Designing a minibinder for signal recognition particle 19 kDa protein

The surface our binder covers is built largely from loops, flanked by short stretches of helix and strand. It mixes positively charged lysines and arginines with the rings of tryptophan, tyrosine and proline. It belongs to the signal recognition particle 19 kDa protein of an unclassified Candidatus Bathyarchaeota archaeon.

Target sequence: MMLASNSKSIMPTNRGRIMHKKDKIILWPIYFDAAKTRGQGRRVPKTLAVPSPRIDELKEAVERLGLKYEMLLEASYPKTPWLKTGALLIDRNEKKNDLVKKVAKQLLKLREKFSSK

The binder has 86 residues, with an acidic opening loop followed by three helices.

Starting binder: EEDDEDDEDGYKITEADIRWFIREMIEYLEAIIRDFREGKISRRELIRKLRQMQIAIVMMLIAMFLPSEEENEISFRQMRLLEAQQ

Folding the sequences together gives this model.
């Protein structure tokens, strides 16, 4: 009965899943951070960026675009491994730069809807 | 309206950016060393954090000289390395 808690060790695909990472795009919150330079990690113009973007906001933006995603809550941007911001994995159906711009525009729309208080 | 805000390809990490990363690293190291000396974290946890910093320093240095397009691969490589240390 308690062997059900060990059934997660029977998930044999976590290493196989890594082998298919070239078909995925990873999105980091820092890509969209208006307070960061491009060298620090921002990937969109500041006019398309928002201050202190969170992983839950990126999740919402991706959902509104109708994209499938996987959330990696314990992931850290490679240059700042001590900051566990999380990341999203998106199936590669377009160039990364095009996807990043689409997500940024959606994130801006979300911030505008929820900034009225 | 600035061109650099619409850049689709390539960017250069600046000396100020490098200093920023180094400062963040130093502040983190100082904090974890203080936590260890105050008994807030174990020796095992300190070593784990230092191993993560070792990987981060190498990946940060590599990323400084690679195009942004390769950051996807670097990210997956780092996640793979962290999994192997568990």
């Amino acid at each position: 009965m308690m062997l059900a808690s060990n059934s997660k060790s029977i998930m044999p695909t976590n290493r196989g899943r890594i082998m298919h990472k070239k078909d995925k795009i990873i999105l980091w919150p820092i890509y969209f951070d208006a307070a960061k330079t491009r060298g620090q990690g921002r990937r969109v113009p500041k006019t398309l960026a928002v201050p202190s973007p969170r992983i839950d906001e990126l999740k919402e933006a991706v959902e509104r675009l109708g994209l499938k995603y996987e959330m990696l809550l314990e992931a850290s941007y490679p240059k700042t491994p001590w900051l566990k911001t999380g990341a999203l994995l998106i199936d590669r159906n377009e160039k990364k730069n095009d996807l990043v711009k689409k997500v940024a525009k959606q994130l801006l729309k979300l911030r505008e809807k929820f900034s009225s208080k | 309206e600035e061109d650099d805000e619409d850049d689709e390809d390539g960017y250069k990490i600046t000396e100020a950016d490098i200093r920023w990363f180094i400062r963040e690293m130093i502040e983190y190291l100082e904090a974890i060393i203080r936590d260890f000396r105050e008994g807030k974290i174990s020796r095992r946890e300190l070593i784990r954090k230092l191993r993560q910093m070792q990987i981060a320093i190498v990946m940060m240095l590599i990323a400084m000289f690679l195009p942004s397009e390769e950051e996807n691969e670097i990210s997956f490589r780092q996640m793979r390395l962290l999994e192997a240390q568990q």

All structures and binding changes here are computed, and none is measured. Every mutation is in the binder, and each mutant is made from, and compared with, the running best, initially the starting design.

How would binding shift if the binder took on E5I and D17L?

Prediction: It would likely weaken. Glu5, in the opening loop, forms a salt bridge with target Arg42, while Asp17, in the first helix, hydrogen-bonds to target Thr37. Hydrocarbon side chains can do neither. The mutant has no dependable bound structure, so we cannot tell which loss matters.

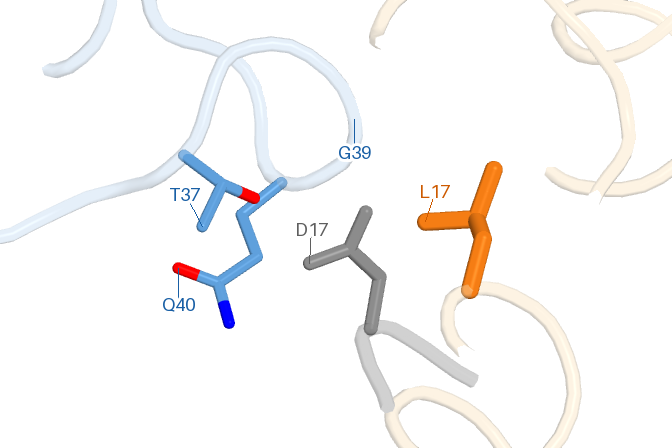
D17L beside target Thr37, Gly39 and Gln40, with the old side chain gray, the new one orange and target residues blue. Here and below, any dashes link polar atoms that lie close in one sampled model; the text counts only contacts that most of the models share.

Is the combination E24K, M60E, Q78L and R80M positive, negative or null for affinity?

Prediction: Strongly negative, most likely. Met60, in the second helix, lies against target Lys79, and Gln78, in the third, against target Pro78; the other two positions only graze the target. A lysine's long hydrocarbon stem may suit methionine better than glutamate, but with the mutant's placement uncertain, that remains a guess.

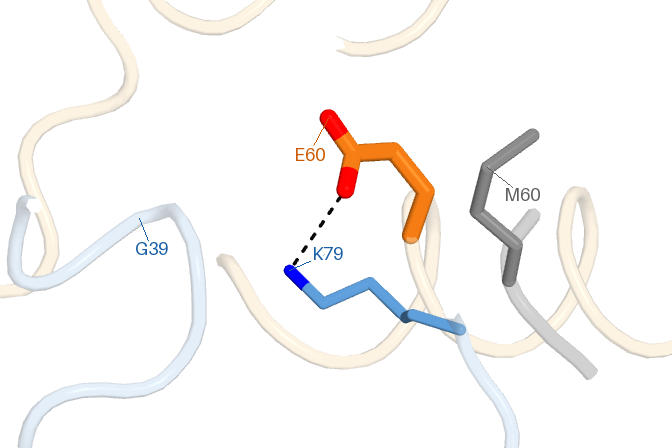
M60E with target Gly39 and Lys79.

Do E5I, Y11W, W20T and M25I together damage binding?

Prediction: They do, badly. In the running best, Glu5 pairs with target Arg42, Tyr11 hydrogen-bonds to target Arg43, Trp20 spreads over target Lys36, Gln40 and Thr80, and Met25 meets target Trp82. All are disturbed at once, and no convincing complex emerges to show which counts most.

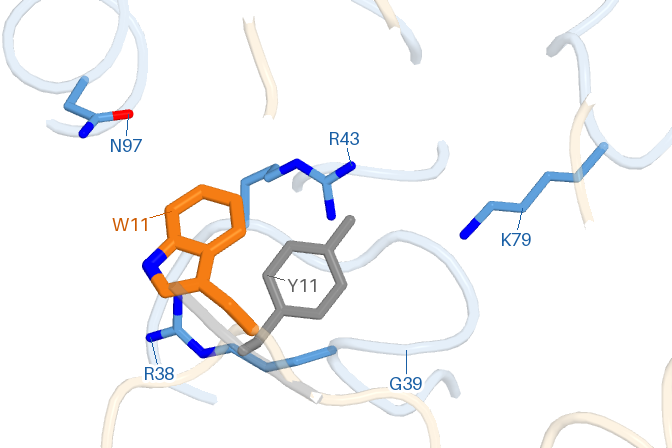
Y11W, with the mutant laid onto the earlier design's pose, near target Arg38, Arg43 and Lys79.

True or false: the mutant with E5V and A56M binds about as well as the running best?

Prediction: False; it binds better. Ala56, in the second helix, reaches only target Pro81, whereas methionine also reaches Trp82, although binder Met53 loses that ring. Val5 gives up the Arg42 salt bridge, and binder Glu73 gains one with target Lys21. Fuller nonpolar packing plausibly helps, and the Glu5 bridge looks dispensable. Both mutations carry forward.

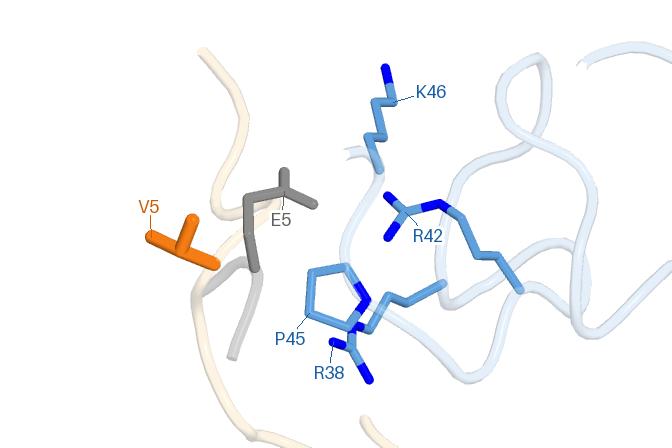
E5V near target Arg38, Arg42, Pro45 and Lys46.

Any binding penalty from D17E with E73Y?

Prediction: Yes, a heavy one. Glu17 keeps the hydrogen bond to target Thr37, though it leaves Gln40. In the third helix, Tyr73 only brushes target Lys21, where glutamate made a salt bridge. That lost charge pair is a reasonable suspect, but the mutations are not separated.

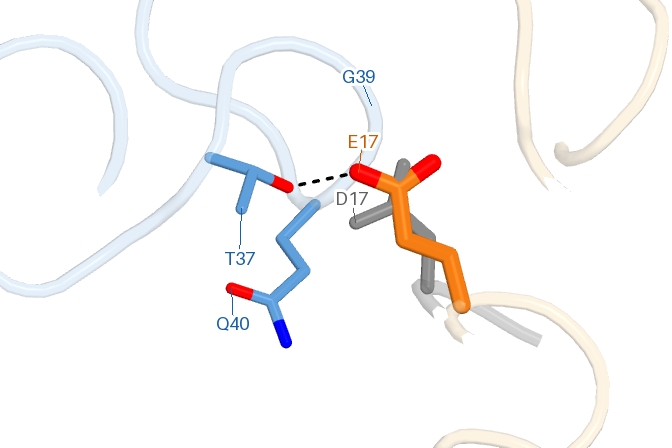
D17E with target Thr37, Gly39 and Gln40.

Is binding better after D9T, M60D, F76W and E83N, or not?

Prediction: Not; it is far worse, with no reliable placement on the target. Asp9 and Glu83 have little contact to lose. Met60, however, covers target Lys79, Pro81 and Trp82, and Phe76, in the third helix, nestles against target Ile18, Lys21 and Leu89. A short acid may serve the first patch poorly, and tryptophan may crowd the second.

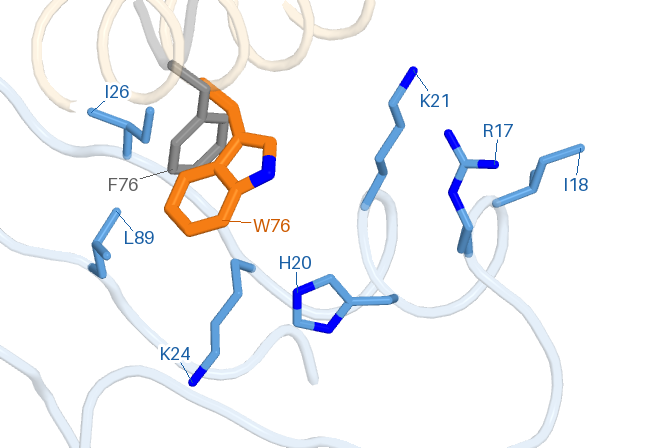
F76W among target Ile18, Lys21, Ile26 and Leu89.

What would F21M, S68P, N72D and R80E do to binding?

Prediction: It would probably strengthen. In the third helix, Asp72 turns asparagine's hydrogen bond with target Lys96 into a salt bridge, and Pro68 makes a backbone hydrogen bond to target Arg43, which serine scarcely reached. Met21 keeps target Lys79 but leaves Gln40 and Thr80. Glu80 has no lasting contact. Added negative charge may suit this basic surface, though the credit is shared. All four join the running best.

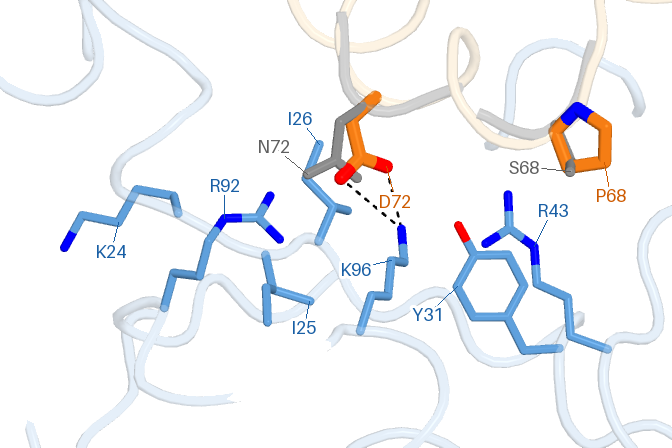
N72D and S68P with target Ile26, Tyr31, Arg43 and Lys96.

How do K12T and W20L rate for affinity: positive, negative or null?

Prediction: Negative, most likely. Loop position 12 only skims target Gly39 either way. In the first helix, Trp20 covers target Lys36, Gln40 and Thr80, while leucine just grazes Gln40; binder Asp17 also loses its bond to target Thr37. The broad indole ring seems hard to replace with something smaller.

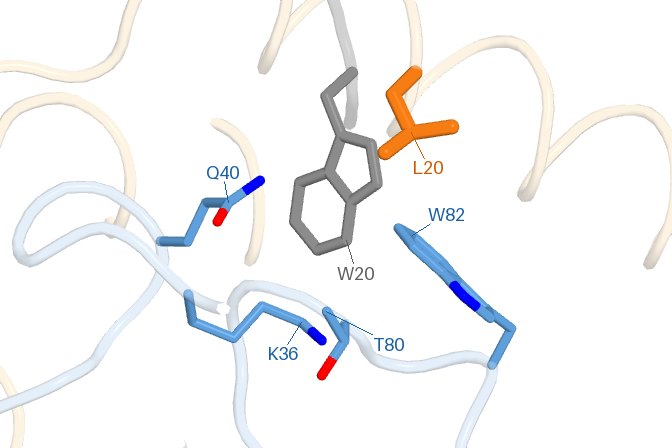
W20L facing target Lys36, Gln40, Thr80 and Trp82.

Does the pair G10A and M25F harm binding?

Prediction: It doesn't; binding improves. Met25, in the first helix, meets target Trp82 alone, while phenylalanine meets Pro81 too. Aromatic faces generally sit well against proline and tryptophan rings, which may explain the gain. Ala10 makes only glancing contact, but nearby Asp4 acquires a salt bridge with target Arg42, so the loop may contribute. Both mutations are kept.

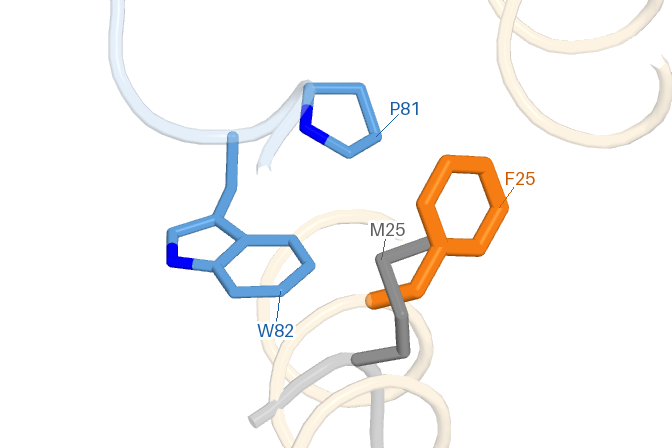
M25F against target Pro81 and Trp82.

The mutant with E24K and E71P binds about as well as the running best: true or false?

Prediction: False; it binds worse. Position 24 rests on target Trp82 with either charge. Glu71, in the third helix, bridges to target Arg43 and hydrogen-bonds to Tyr77, whereas proline holds on to nothing. Losing those polar links is the likelier cause, and proline may also strain the helix.

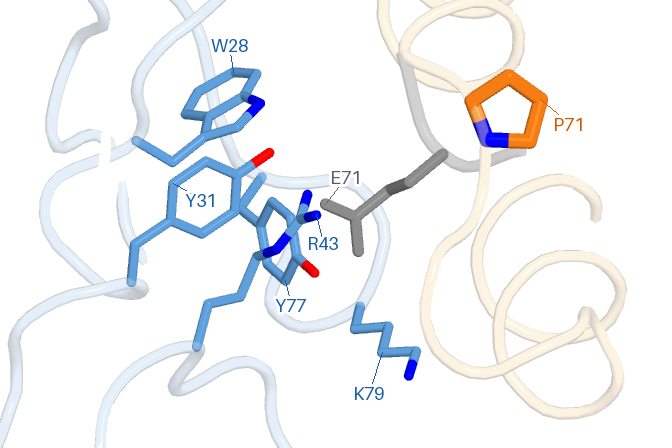
E71P near target Tyr31, Arg43, Tyr77 and Lys79.

Is there a binding cost to F65L, D72N, S75A and Q78Y?

Prediction: Yes, a large one. Asn72 drops the salt bridge with target Lys96, and Ala75 lacks serine's hydrogen bond to target Trp28. Tyr78 trades target Pro78 for Pro81, while position 65 stays out of contact. The binder shifts, and its Asp4 loses target Arg42. The new packing apparently cannot repay the missing polar links.

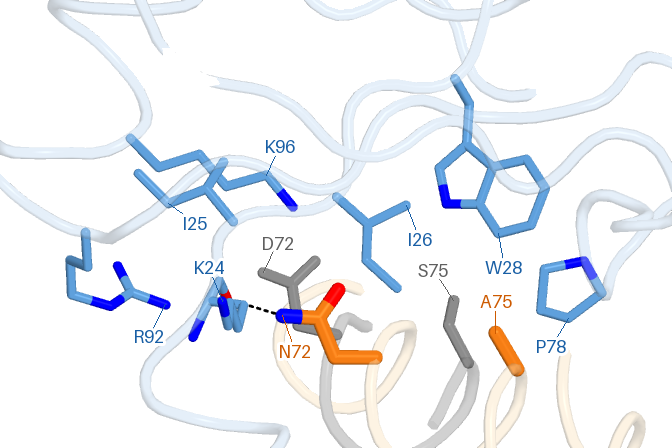
D72N and S75A with target Ile26, Trp28, Pro78 and Lys96.

Do M21Y and Q86Y make binding better, or not?

Prediction: Not; it is much worse. Met21, in the first helix, lies on target Lys79 and Trp82. Tyrosine leaves Trp82, reaches Thr80 and hydrogen-bonds to the backbone of Gln40, while the binder's last residue stays free. Again the binder shifts and its Asp4 loses target Arg42. Perhaps the larger side chain gains local contacts at the expense of overall fit.

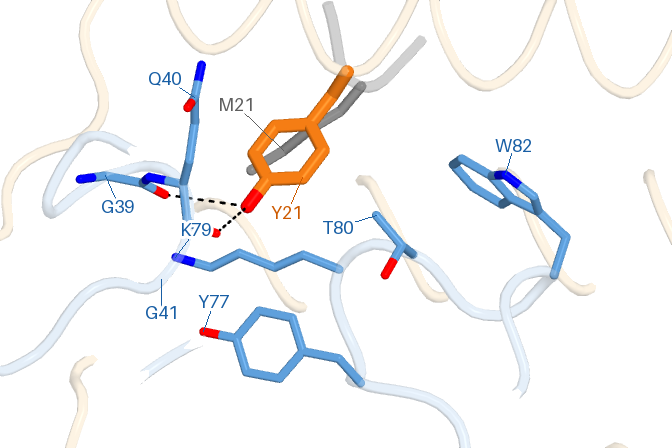
M21Y near target Gln40, Lys79, Thr80 and Trp82.

Which way would binding move with D17E and Y28F?

Prediction: It would probably strengthen. Glu17 retains the hydrogen bond to target Thr37 but loses one to Gln40. Without its hydroxyl, the ring at position 28, in the first helix, contacts target Pro81 as well as Trp82, suggesting a preference for a wholly nonpolar partner. Both carry forward. D17E has now appeared in a loss and a gain, which casts more suspicion on its earlier companion, E73Y.

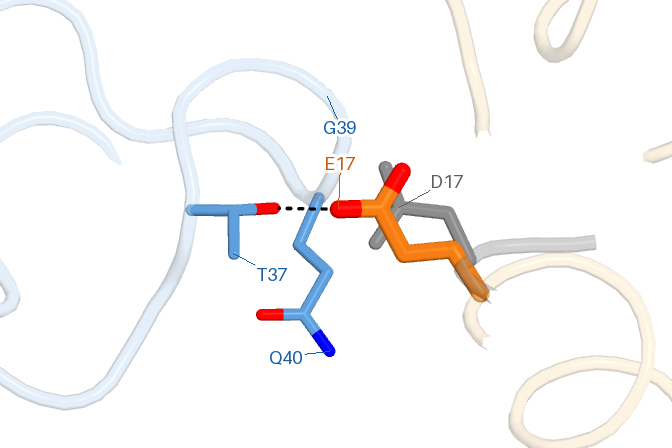
D17E alongside target Thr37, Gly39 and Gln40.

Would you rate E2R, F28Y, F76L and E80A as positive, negative or null for affinity?

Prediction: Negative, most likely. Restoring Tyr28 forfeits target Pro81. Leu76 keeps target Lys21 and Ile26 but falls short of Leu89, which phenylalanine reaches. Positions 2 and 80 have no stable contacts, although both changes remove negative charge. Thinner packing and poorer charge matching could each play a part.

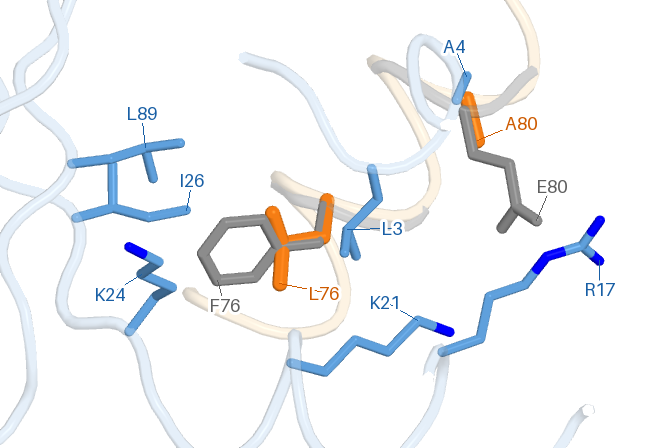
F76L and E80A near target Lys21, Ile26 and Leu89.

Does binding suffer from E1D with Q78M?

Prediction: It does. Position 1 stays clear of the target. Met78 spreads over target Ser76, Pro78 and Pro81, but cannot keep glutamine's hydrogen bond to the Ser76 backbone. Binder Phe25 also slips off target Pro81. Here a well-placed polar group seems worth more than extra packing.

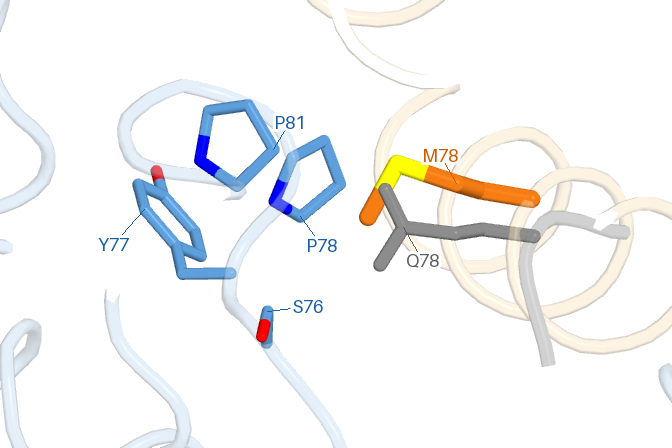
Q78M with target Ser76, Tyr77, Pro78 and Pro81.

Is it true that the mutant with I13P and Q78M roughly matches the running best?

Prediction: False; it binds worse. In the opening loop, Pro13 meets target Gly39, where isoleucine had no steady partner, but binder Asp3 and Asp6 lose target Arg38. Met78 again exchanges the Ser76 hydrogen bond for packing. Its recurrence strengthens the case against Q78M, though it is never tested alone.

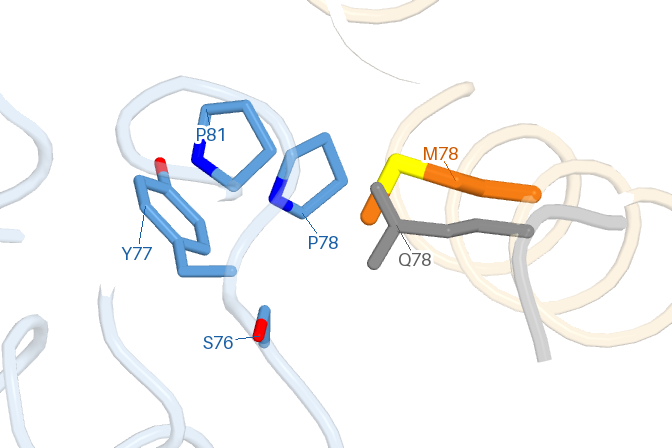
Q78M beside target Ser76, Pro78 and Pro81.

Do E15P and W20Q bring a binding penalty?

Prediction: Yes, a penalty. Position 15 has no lasting contact before or after, though proline could affect the first helix. Trp20 spans target Lys36, Gln40, Thr80 and Trp82, and glutamine holds none of them. As with leucine, the smaller side chain probably leaves this surface uncovered.

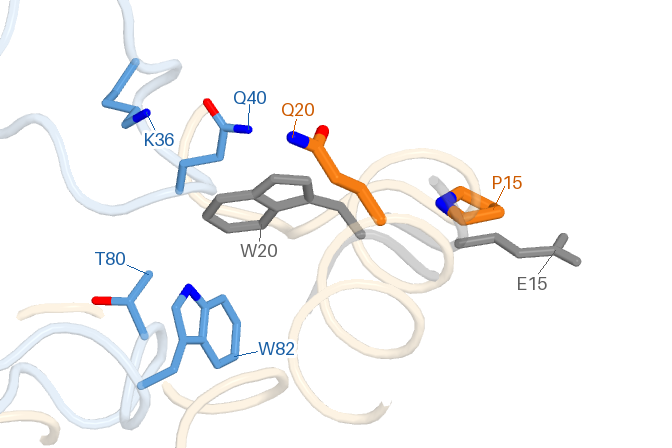
W20Q and E15P with target Lys36, Gln40, Thr80 and Trp82.

After E2D and E71V, is binding better or not?

Prediction: Not; it is far worse. Asp2 merely grazes target Lys46. Val71 sits against target Tyr77 and Pro78, but surrenders glutamate's salt bridges with Arg43 and Lys79 and its hydrogen bond to Tyr77. Binder Asp72 picks up Arg43, apparently without compensating. Together with the proline result, this points to a need for an acid at 71.

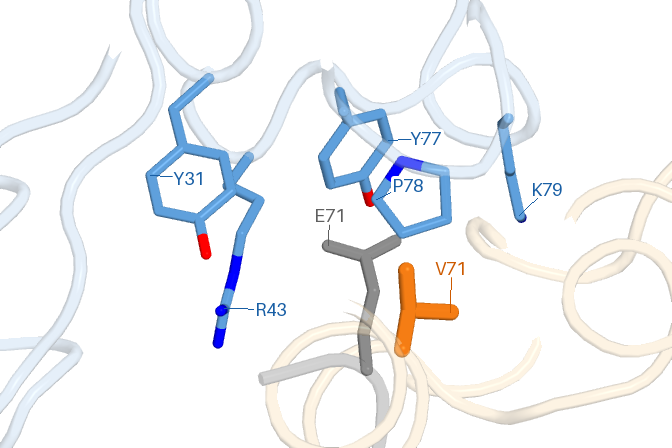
E71V among target Arg43, Tyr77, Pro78 and Lys79.

How would binding respond to F76Y and Q78N?

Prediction: It would likely weaken sharply. Tyr76 keeps phenylalanine's contacts with target Lys21, Ile26 and Leu89, so these reveal no fault, though a hydroxyl may be unwelcome there. Asn78, shorter than glutamine, loses the bond to the target's Ser76 backbone and hardly reaches Pro78. Length may matter here as much as polarity.

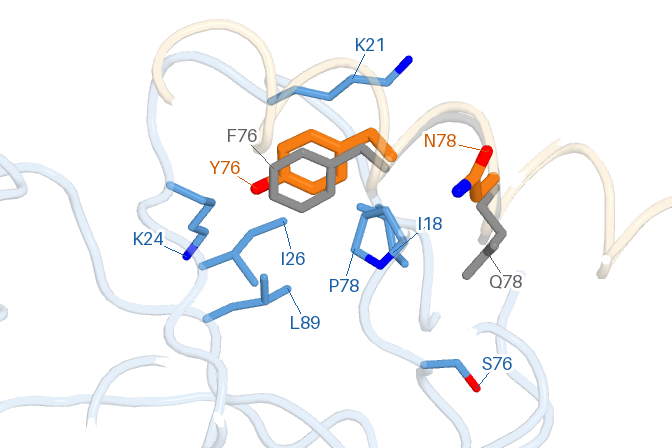
F76Y and Q78N with target Lys21, Ile26, Ser76, Pro78 and Leu89.

The overall best is therefore the design that emerges from D17E and Y28F, also carrying E5V, G10A, F21M, M25F, A56M, S68P, N72D and R80E. It is predicted to bind far better than the start, with a confidently modelled interface.

Final binder: EEDDVDDEDAYKITEAEIRWMIREFIEFLEAIIRDFREGKISRRELIRKLRQMQIMIVMMLIAMFLPPEEEDEISFRQMELLEAQQ

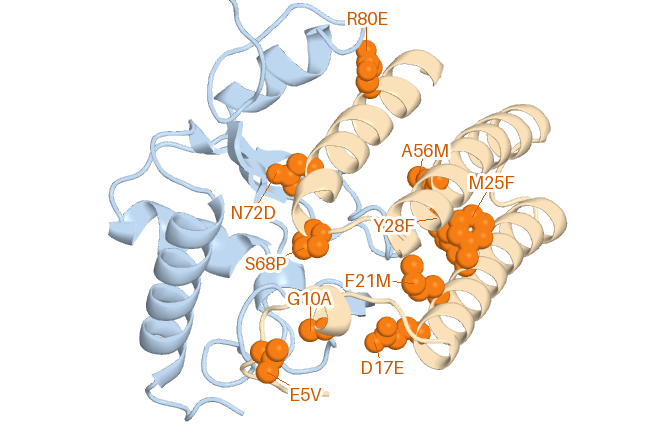
The whole final complex, with the target pale blue, the binder pale orange and side chains that differ from the start as orange spheres.

So what does this target want? Since mutations always come in groups, the preferences are inferences. Around the target's Lys79, Pro81 and Trp82, the predictions favor a nonpolar cover: phenylalanine at binder positions 25 and 28, and methionine at 21, 56 and 60. They favor a broad tryptophan at 20, reaching across to target Lys36 and Gln40, and phenylalanine at 76, against target Ile26 and Leu89.

The predictions also favor acids facing the target's positive charges: binder Glu71 for Arg43 and Lys79, binder Asp72 for Lys96, and an acidic opening loop near Arg38 and Arg42. Hydrogen bonds complete the fit, from an acid at binder position 17 to target Thr37, from binder Ser75 to target Trp28, and from binder Gln78 to the target's Ser76 backbone.

They weigh against shrinking the binder's Trp20, neutralizing its acids at 71 to 73, putting an acid at 60, or placing tyrosine at 21 or 28. Every replacement tried for the binder's Phe76 or Gln78 also belongs to a mutant with weaker predicted binding. Above all, avoid trading a well-placed salt bridge or hydrogen bond in the third helix for extra packing.